# Tuning a minibinder against a bacterial DUF6998 domain

The surface this binder covers is assembled from distant parts of the target, a bacterial DUF6998 domain-containing protein. It takes in an N-terminal loop and helix, the end of a later helix, and a tryptophan and proline patch near the C-terminus. All structures here are models, and every verdict on binding comes from a predicted interface score, not an experiment.

Target: MATERADTIPVTPAMLKAIREAISAALDYERTVPDKRKLGITGEAGEVLCCDLLGLRMCVDPRSQGFDAMDNDDKRVQIKSRRSESPGLPSDSGRVGSFSPHEFDYALLVLMTHDYQIAEIWRGDYRAIIDLIDRQKRRNPSILSFKQKAKCVWPPVKNRKTGN

Starting binder, 90 residues: MSLLEKLKKLISETIKATYKILEGKGPVSKKDEKELKESFKKLAEFLDKNKDELIKENSNVEWIAEQVEKNKKQGTLSLQMAEYFLKILS

Computed backbone of the complex, before any changes:
Amino acid sequence: MATERADTIPVTPAMLKAIREAISAALDYERTVPDKRKLGITGEAGEVLCCDLLGLRMCVDPRSQGFDAMDNDDKRVQIKSRRSESPGLPSDSGRVGSFSPHEFDYALLVLMTHDYQIAEIWRGDYRAIIDLIDRQKRRNPSILSFKQKAKCVWPPVKNRKTGN
Amino acid sequence: MSLLEKLKKLISETIKATYKILEGKGPVSKKDEKELKESFKKLAEFLDKNKDELIKENSNVEWIAEQVEKNKKQGTLSLQMAEYFLKILS
């Protein structure tokens, strides 16, 4: 088809392989240093892995564009990533990450295990979460409060198999 | 082989093609990328042809078909999504 001219690109196999290699190297680094030192790639890793999983197109220049990705309906998507320091999920008492004042259509909270496996993704539509964000100066709601205004989109809740 | 068993096999082929890329040494080869995209194309075409009958066998196929549709522009299916498809079809 015609070349995308856009401010977005899909996650290619080459990009996916590269980020997984970076994750492997980051985990190797963390095994060799004291427990409290981390190699801070959670944001980029979460964006790439989330976009790959959900079929989103990553923004080429998210700083200029003011959001991280676009979906197939051209909705503007903010992606916030949190990674647990243990095998479970990030604590609900943790923070989502600060929201800039840029406009977006919905936010995705990507919750990852310590080894960068996506455990859950929660979607908060702008109208559902904007009052939560504006309530505080730091614009950084808790994971719990975000979830109360959002819905889990990964893993999906599906009807059980009921026989045909 | 039933339609549902064939669907599971096609999903498994996308998983295999993805692992071949991720576990391979060096840059992603054009051959491996082509195999990955072809595996997705076969899966998508099978779903398009057999969707109504497959949904009768397992209602989760409706959601699976929606996810595959979302990925048609990209032409690939993520490893984690494909593994989840097998989980909910089991």

Initially, binder I21, L22 and V28 cover the target helix around P13 and K17, while binder Q80, M81 and Y84 gather around target W154. Mutations are always in the binder, and each design is compared with the baseline, the best sequence so far.

## Design 1: E57->Q + Y84->A

E57, in helix 2, has no steady target contact. Y84, in helix 4, lies against target W154, P155 and P156 and hydrogen-bonds to the P156 backbone.

Predicted affinity is about level, so the baseline stays. A84 keeps only W154, and Q57 grazes target G163. New hydrogen bonds from binder S59 and N60 to target N159 may offset the lost ring.

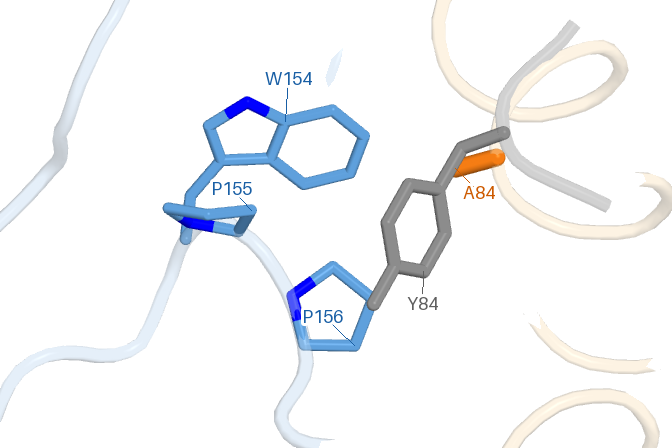
Y84->A beside target W154, P155 and P156, with the old side chain gray, the new one orange and target residues blue. Only one of the repeated predictions is pictured each time, with dashes for its possible hydrogen bonds; the description keeps to bonds found in a majority of the models.

## Design 2: G26->V + K70->E

Loop residue G26 makes a backbone hydrogen bond to target K17, and K70, in helix 3, makes one to target N72.

The pair is predicted to bind far worse and is dropped. E70 adds a hydrogen bond to N72, but V26 trades its bond for packing against K17, and binder V28 loses target P13. A branched residue may distort the loop, though the charge reversal could also contribute.

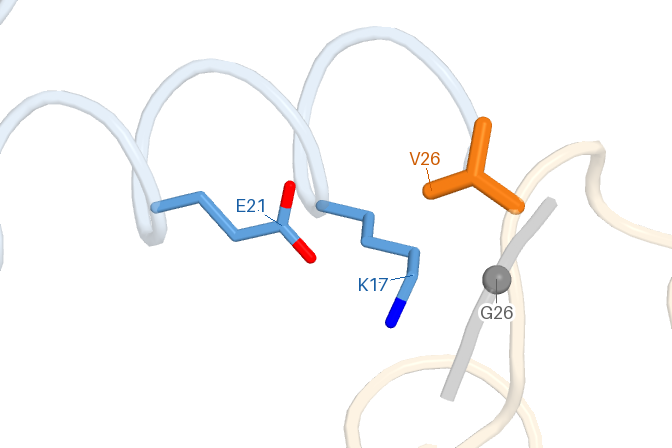
G26->V with target K17 and E21.

## Design 3: I21->V + G24->L

I21, in helix 1, rests against target P13. Both it and loop residue G24 hydrogen-bond to target K17 through their backbones.

This design is inferior by the score. The shorter V21 only brushes P13 and K17, while L24 keeps its bond without gaining any packing. Lost reach at 21 or loop strain at 24 could be responsible.

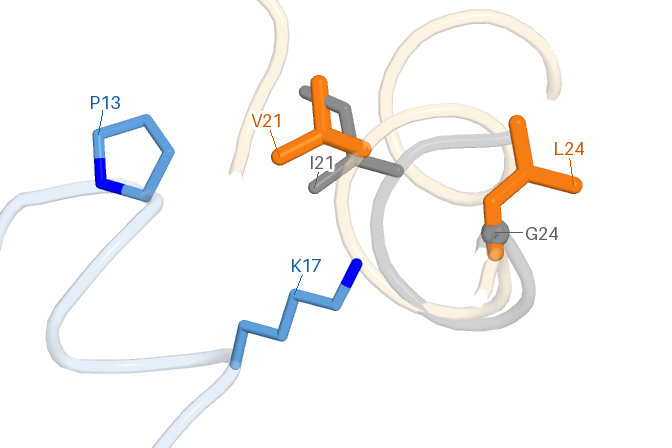
I21->V + G24->L with target P13 and K17.

## Design 4: G26->Y

Here only G26, with its backbone bond to target K17, changes.

Predicted affinity falls. Y26 lies across target K17, A18 and E21 and hydrogen-bonds to the A18 backbone, but the original bond disappears and binder V28 leaves target P13 and K17. Glycine probably permits a close fit of the loop that is worth more than the ring's contacts.

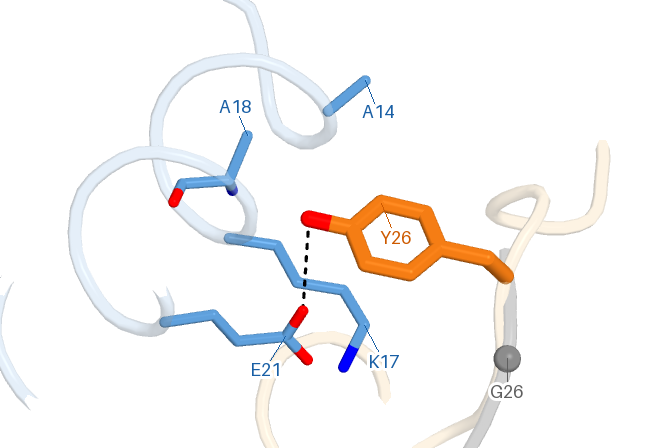
G26->Y with target A14, K17, A18 and E21.

## Design 5: E23->D

E23, in helix 1, makes no lasting contact with the target.

The calculation is essentially indifferent, and E23 stays. D23 finds no partner either, as might be expected when an unengaged side chain shortens but keeps its charge.

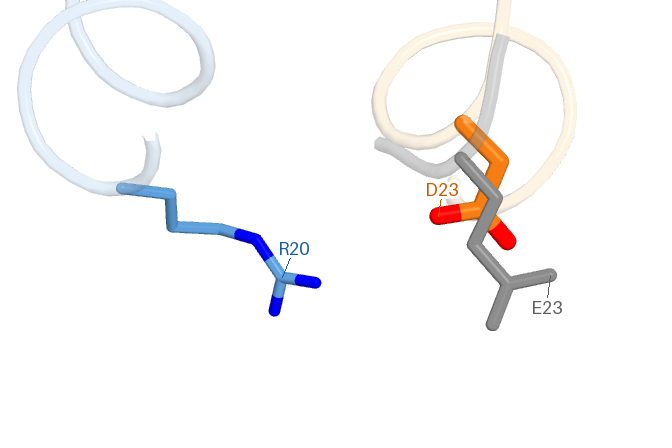
E23->D with target R20.

## Design 6: G26->Y + N60->E

G26 supplies its backbone bond to target K17, while N60, in helix 3, skims target K158 and N159.

The combination is disfavored by the calculation. E60 forms a salt bridge with target R160, but Y26 again replaces the K17 bond with packing, and binder V28 again loses target P13. The salt bridge apparently cannot make up for the disturbed loop.

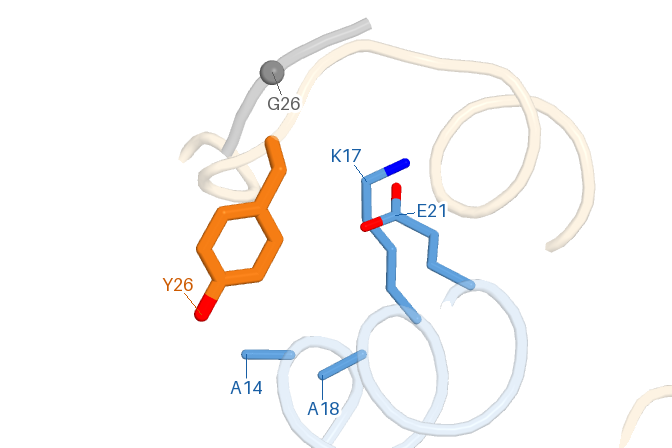
G26->Y with target A14, K17, A18 and E21.

## Design 7: K70->I

K70 engages target N72 through a backbone hydrogen bond.

The mutant is predicted to bind better and becomes the baseline. I70 keeps that same bond, so the contacts do not explain the gain. Perhaps a compact nonpolar side chain suits this spot better than a flexible, charged one.

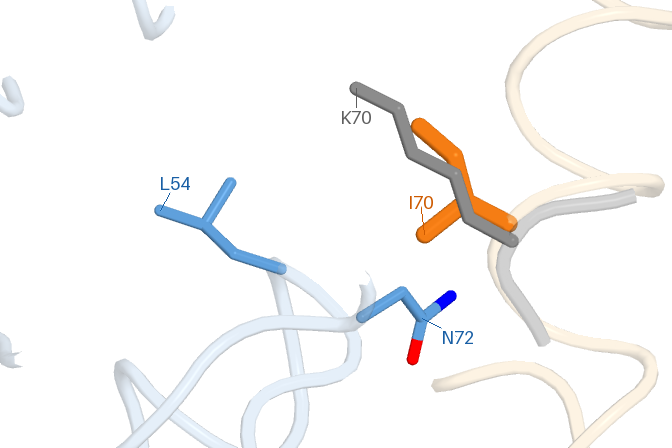
K70->I with target L54 and N72.

## Design 8: L22->K + M81->F

L22, in helix 1, nestles against target L16, K17 and R20. M81, in helix 4, contacts target L53 and W154.

Together the mutations are predicted to destabilize the complex greatly, and neither is kept. F81 retains both partners, whereas K22 loses L16 and K17 and brings a positive charge next to R20. Lost hydrophobic packing and repulsion are the likelier causes, although F81 is not tested alone.

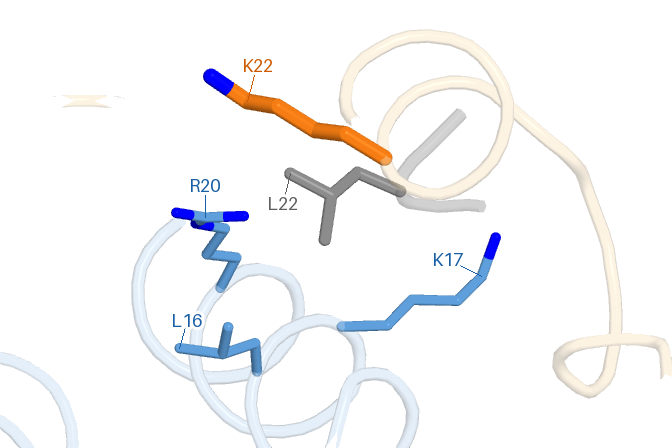
L22->K with target L16, K17 and R20.

## Design 9: K16->E

Binder K16 sits in helix 1 without a steady target partner.

Predicted binding hardly moves, and the baseline holds. E16 is equally unengaged, so its charge seems to matter little. Elsewhere, binder Q74 settles against target P10.

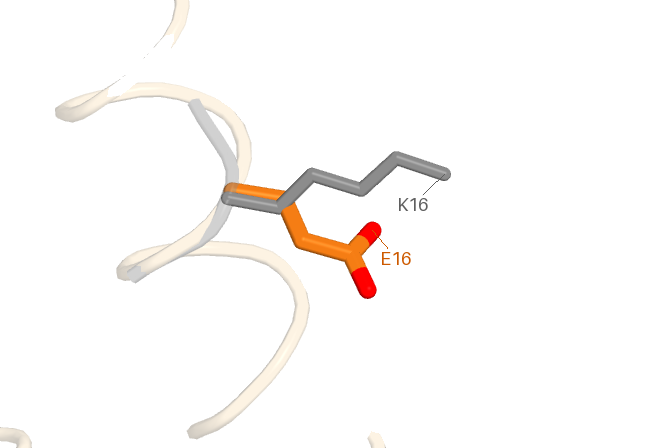
K16->E, with no target residue near enough to draw.

## Design 10: Q74->N + M81->L

Q74, in helix 3, lightly touches target P10, D52, G55 and L56. M81 lies against target L53 and W154.

The score is comparable, so neither mutation carries forward. N74 packs against P10 and hydrogen-bonds to the target V11 backbone, while L81 keeps W154 but loses L53. A gain and a loss may cancel, or both may be minor.

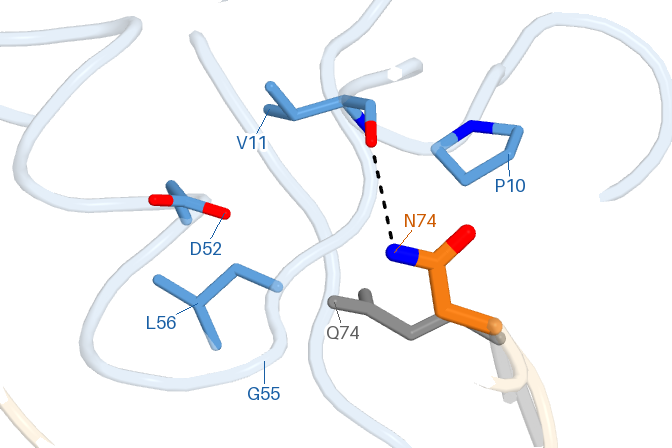
Q74->N with target P10, V11, D52, G55 and L56.

## Design 11: I70->Q

I70 holds the backbone bond to target N72.

Glutamine is predicted to bind worse, so isoleucine remains. Q70 makes the same bond, leaving the contacts uninformative. Since lysine and neutral glutamine both trail isoleucine, its advantage probably involves nonpolar character or shape, beyond simply removing a charge.

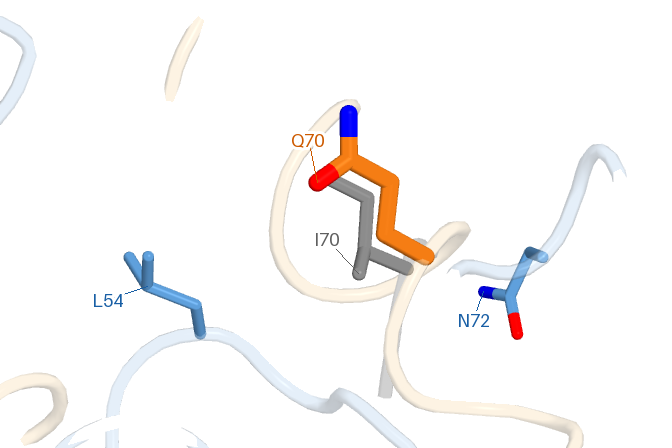
I70->Q with target L54 and N72.

## Design 12: Q80->M

Q80, in helix 4, sits against target L53 and W154 and hydrogen-bonds to the target I118 backbone.

Predicted affinity is much the same, and Q80 stays. M80 keeps L53 and W154 and replaces the hydrogen bond with packing against I118. This looks like an even trade between similarly sized side chains.

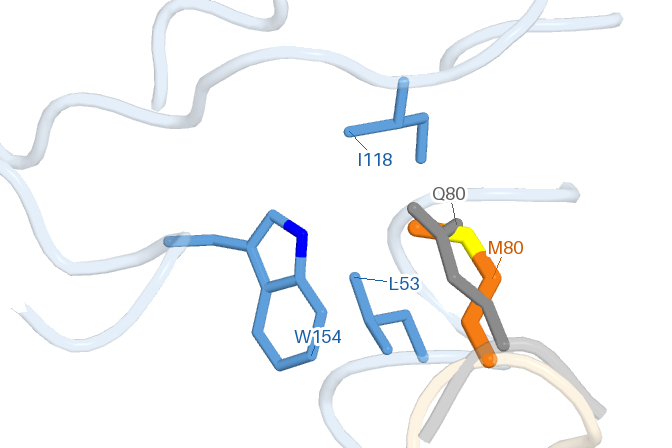
Q80->M with target L53, I118 and W154.

## Design 13: S90->D

S90, the binder's last residue, has no persistent target contact.

The design roughly ties with the baseline and is set aside. D90 also stays unattached, so the added charge seems to have nothing to act on.

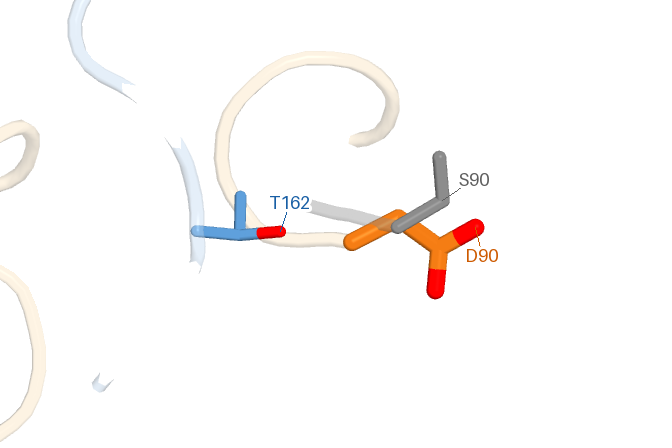
S90->D with target T162.

## Design 14: Q74->R + T76->F

Q74 sits at the fringe of target P10, D52, G55 and L56, and loop residue T76 has no steady partner.

This pair is superior by the score and becomes the baseline. R74 packs against P10, hydrogen-bonds to the backbones of target V11 and D52, and forms a salt bridge with D52. F76 covers target T12, P13 and L16. Binder I70 also reaches target G55, and binder K73 is no longer close to the like-charged target R57.

Pairing an acid and covering a largely nonpolar patch could both help, but their shares cannot be separated.

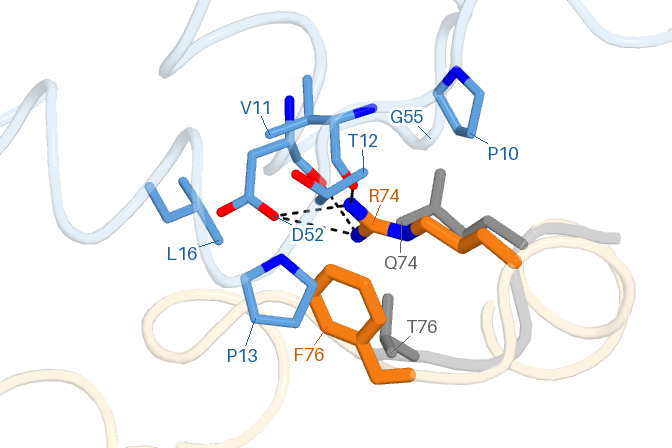
Q74->R + T76->F with target P10, V11, T12, P13, L16, D52 and G55.

## Design 15: I70->L + S78->E

I70 touches target G55 and bonds to target N72. Loop residue S78 sits against target D52.

Predicted affinity falls sharply, and both mutations are discarded. E78 contacts D52 and target L53, placing one acid beside another, while binder Q80 loses L53. L70 keeps the N72 bond but leaves G55. Repulsion and crowding at 78 are plausible causes, though leucine may share the blame.

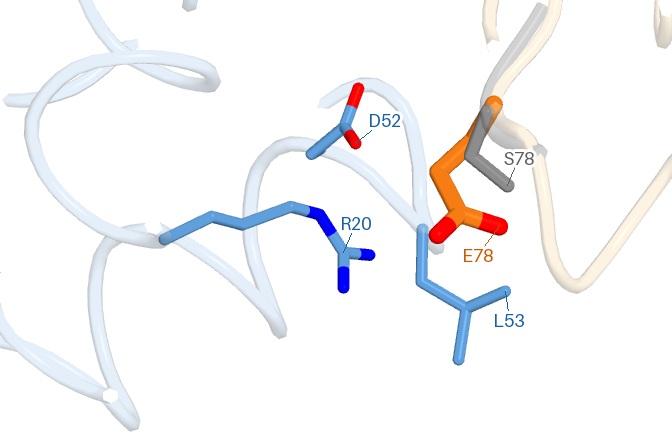
S78->E with target R20, D52 and L53.

## Design 16: N60->Q

In this baseline, N60 only grazes target K158.

The modelled complex is about as stable, so N60 is retained. Q60 grazes target N159 instead, apparently exchanging one marginal contact for another.

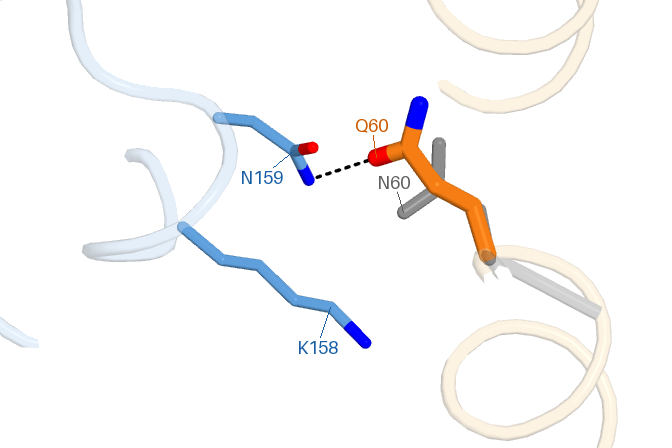
N60->Q with target K158 and N159.

## Design 17: R74->K

R74 contacts target P10, bonds to the V11 and D52 backbones, and pairs with the charge of D52.

Lysine is about equal by the score, leaving arginine in place. K74 preserves both interactions with D52 but gives up P10 and V11, and binder I70 loses target G55. Those lost contacts therefore seem dispensable while the D52 pairing remains.

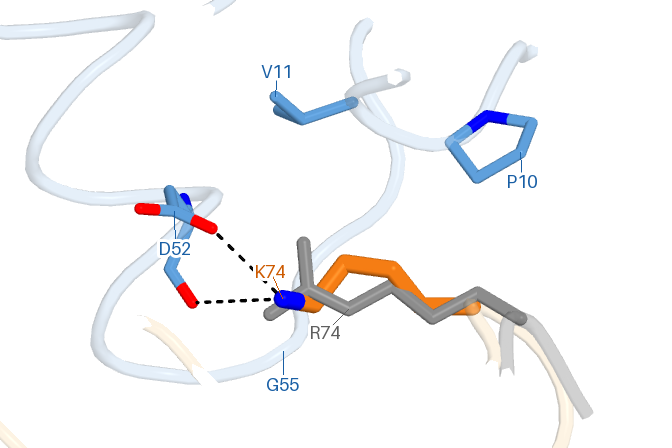
R74->K with target P10, V11, D52 and G55.

## The resulting binder

Design 14 is the best overall, carrying K70->I + Q74->R + T76->F. It is predicted to bind far better than the starting binder, with a confidently modelled interface.

Final sequence: MSLLEKLKKLISETIKATYKILEGKGPVSKKDEKELKESFKKLAEFLDKNKDELIKENSNVEWIAEQVEINKKRGFLSLQMAEYFLKILS

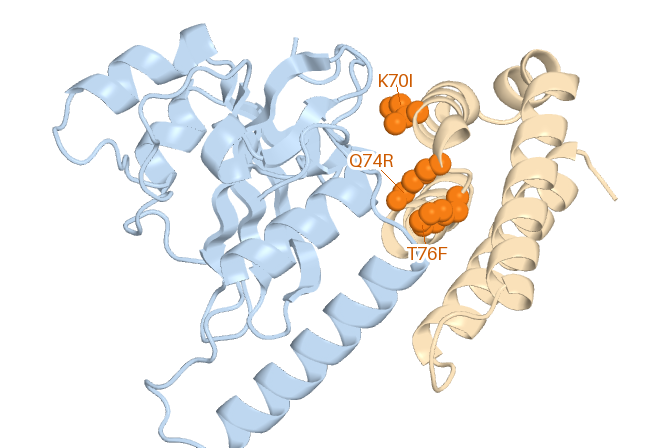
The final complex, with the target pale blue, the binder pale orange and side chains that differ from the start as orange spheres.

## What this target wants

Along the target helix from P13 to R20, the predictions favor hydrophobic binder residues I21, L22 and V28, with G24 and G26 presenting the loop backbone to target K17. Glycine at 26 has the clearest support, since every replacement tried loosens V28 and appears in a design with lower predicted affinity.

At binder position 70, the calculation prefers isoleucine to lysine or glutamine. It also favors a positive residue at 74, arginine or lysine, facing target D52, combined with phenylalanine at 76 over target T12, P13 and L16.

Around target L53 and W154, binder positions 80, 81 and 84 supply packing but appear more tolerant. Methionine can replace Q80, and L81 and A84 each occur in a pair with no net predicted cost. The substitutions tried at the unengaged binder positions 16, 23 and 90 make little difference.

The predictions argue against bulk at binder position 26 and, with less certainty because the mutations come in pairs, against a positive charge at 22 beside target R20 or a negative one at 78 beside target D52.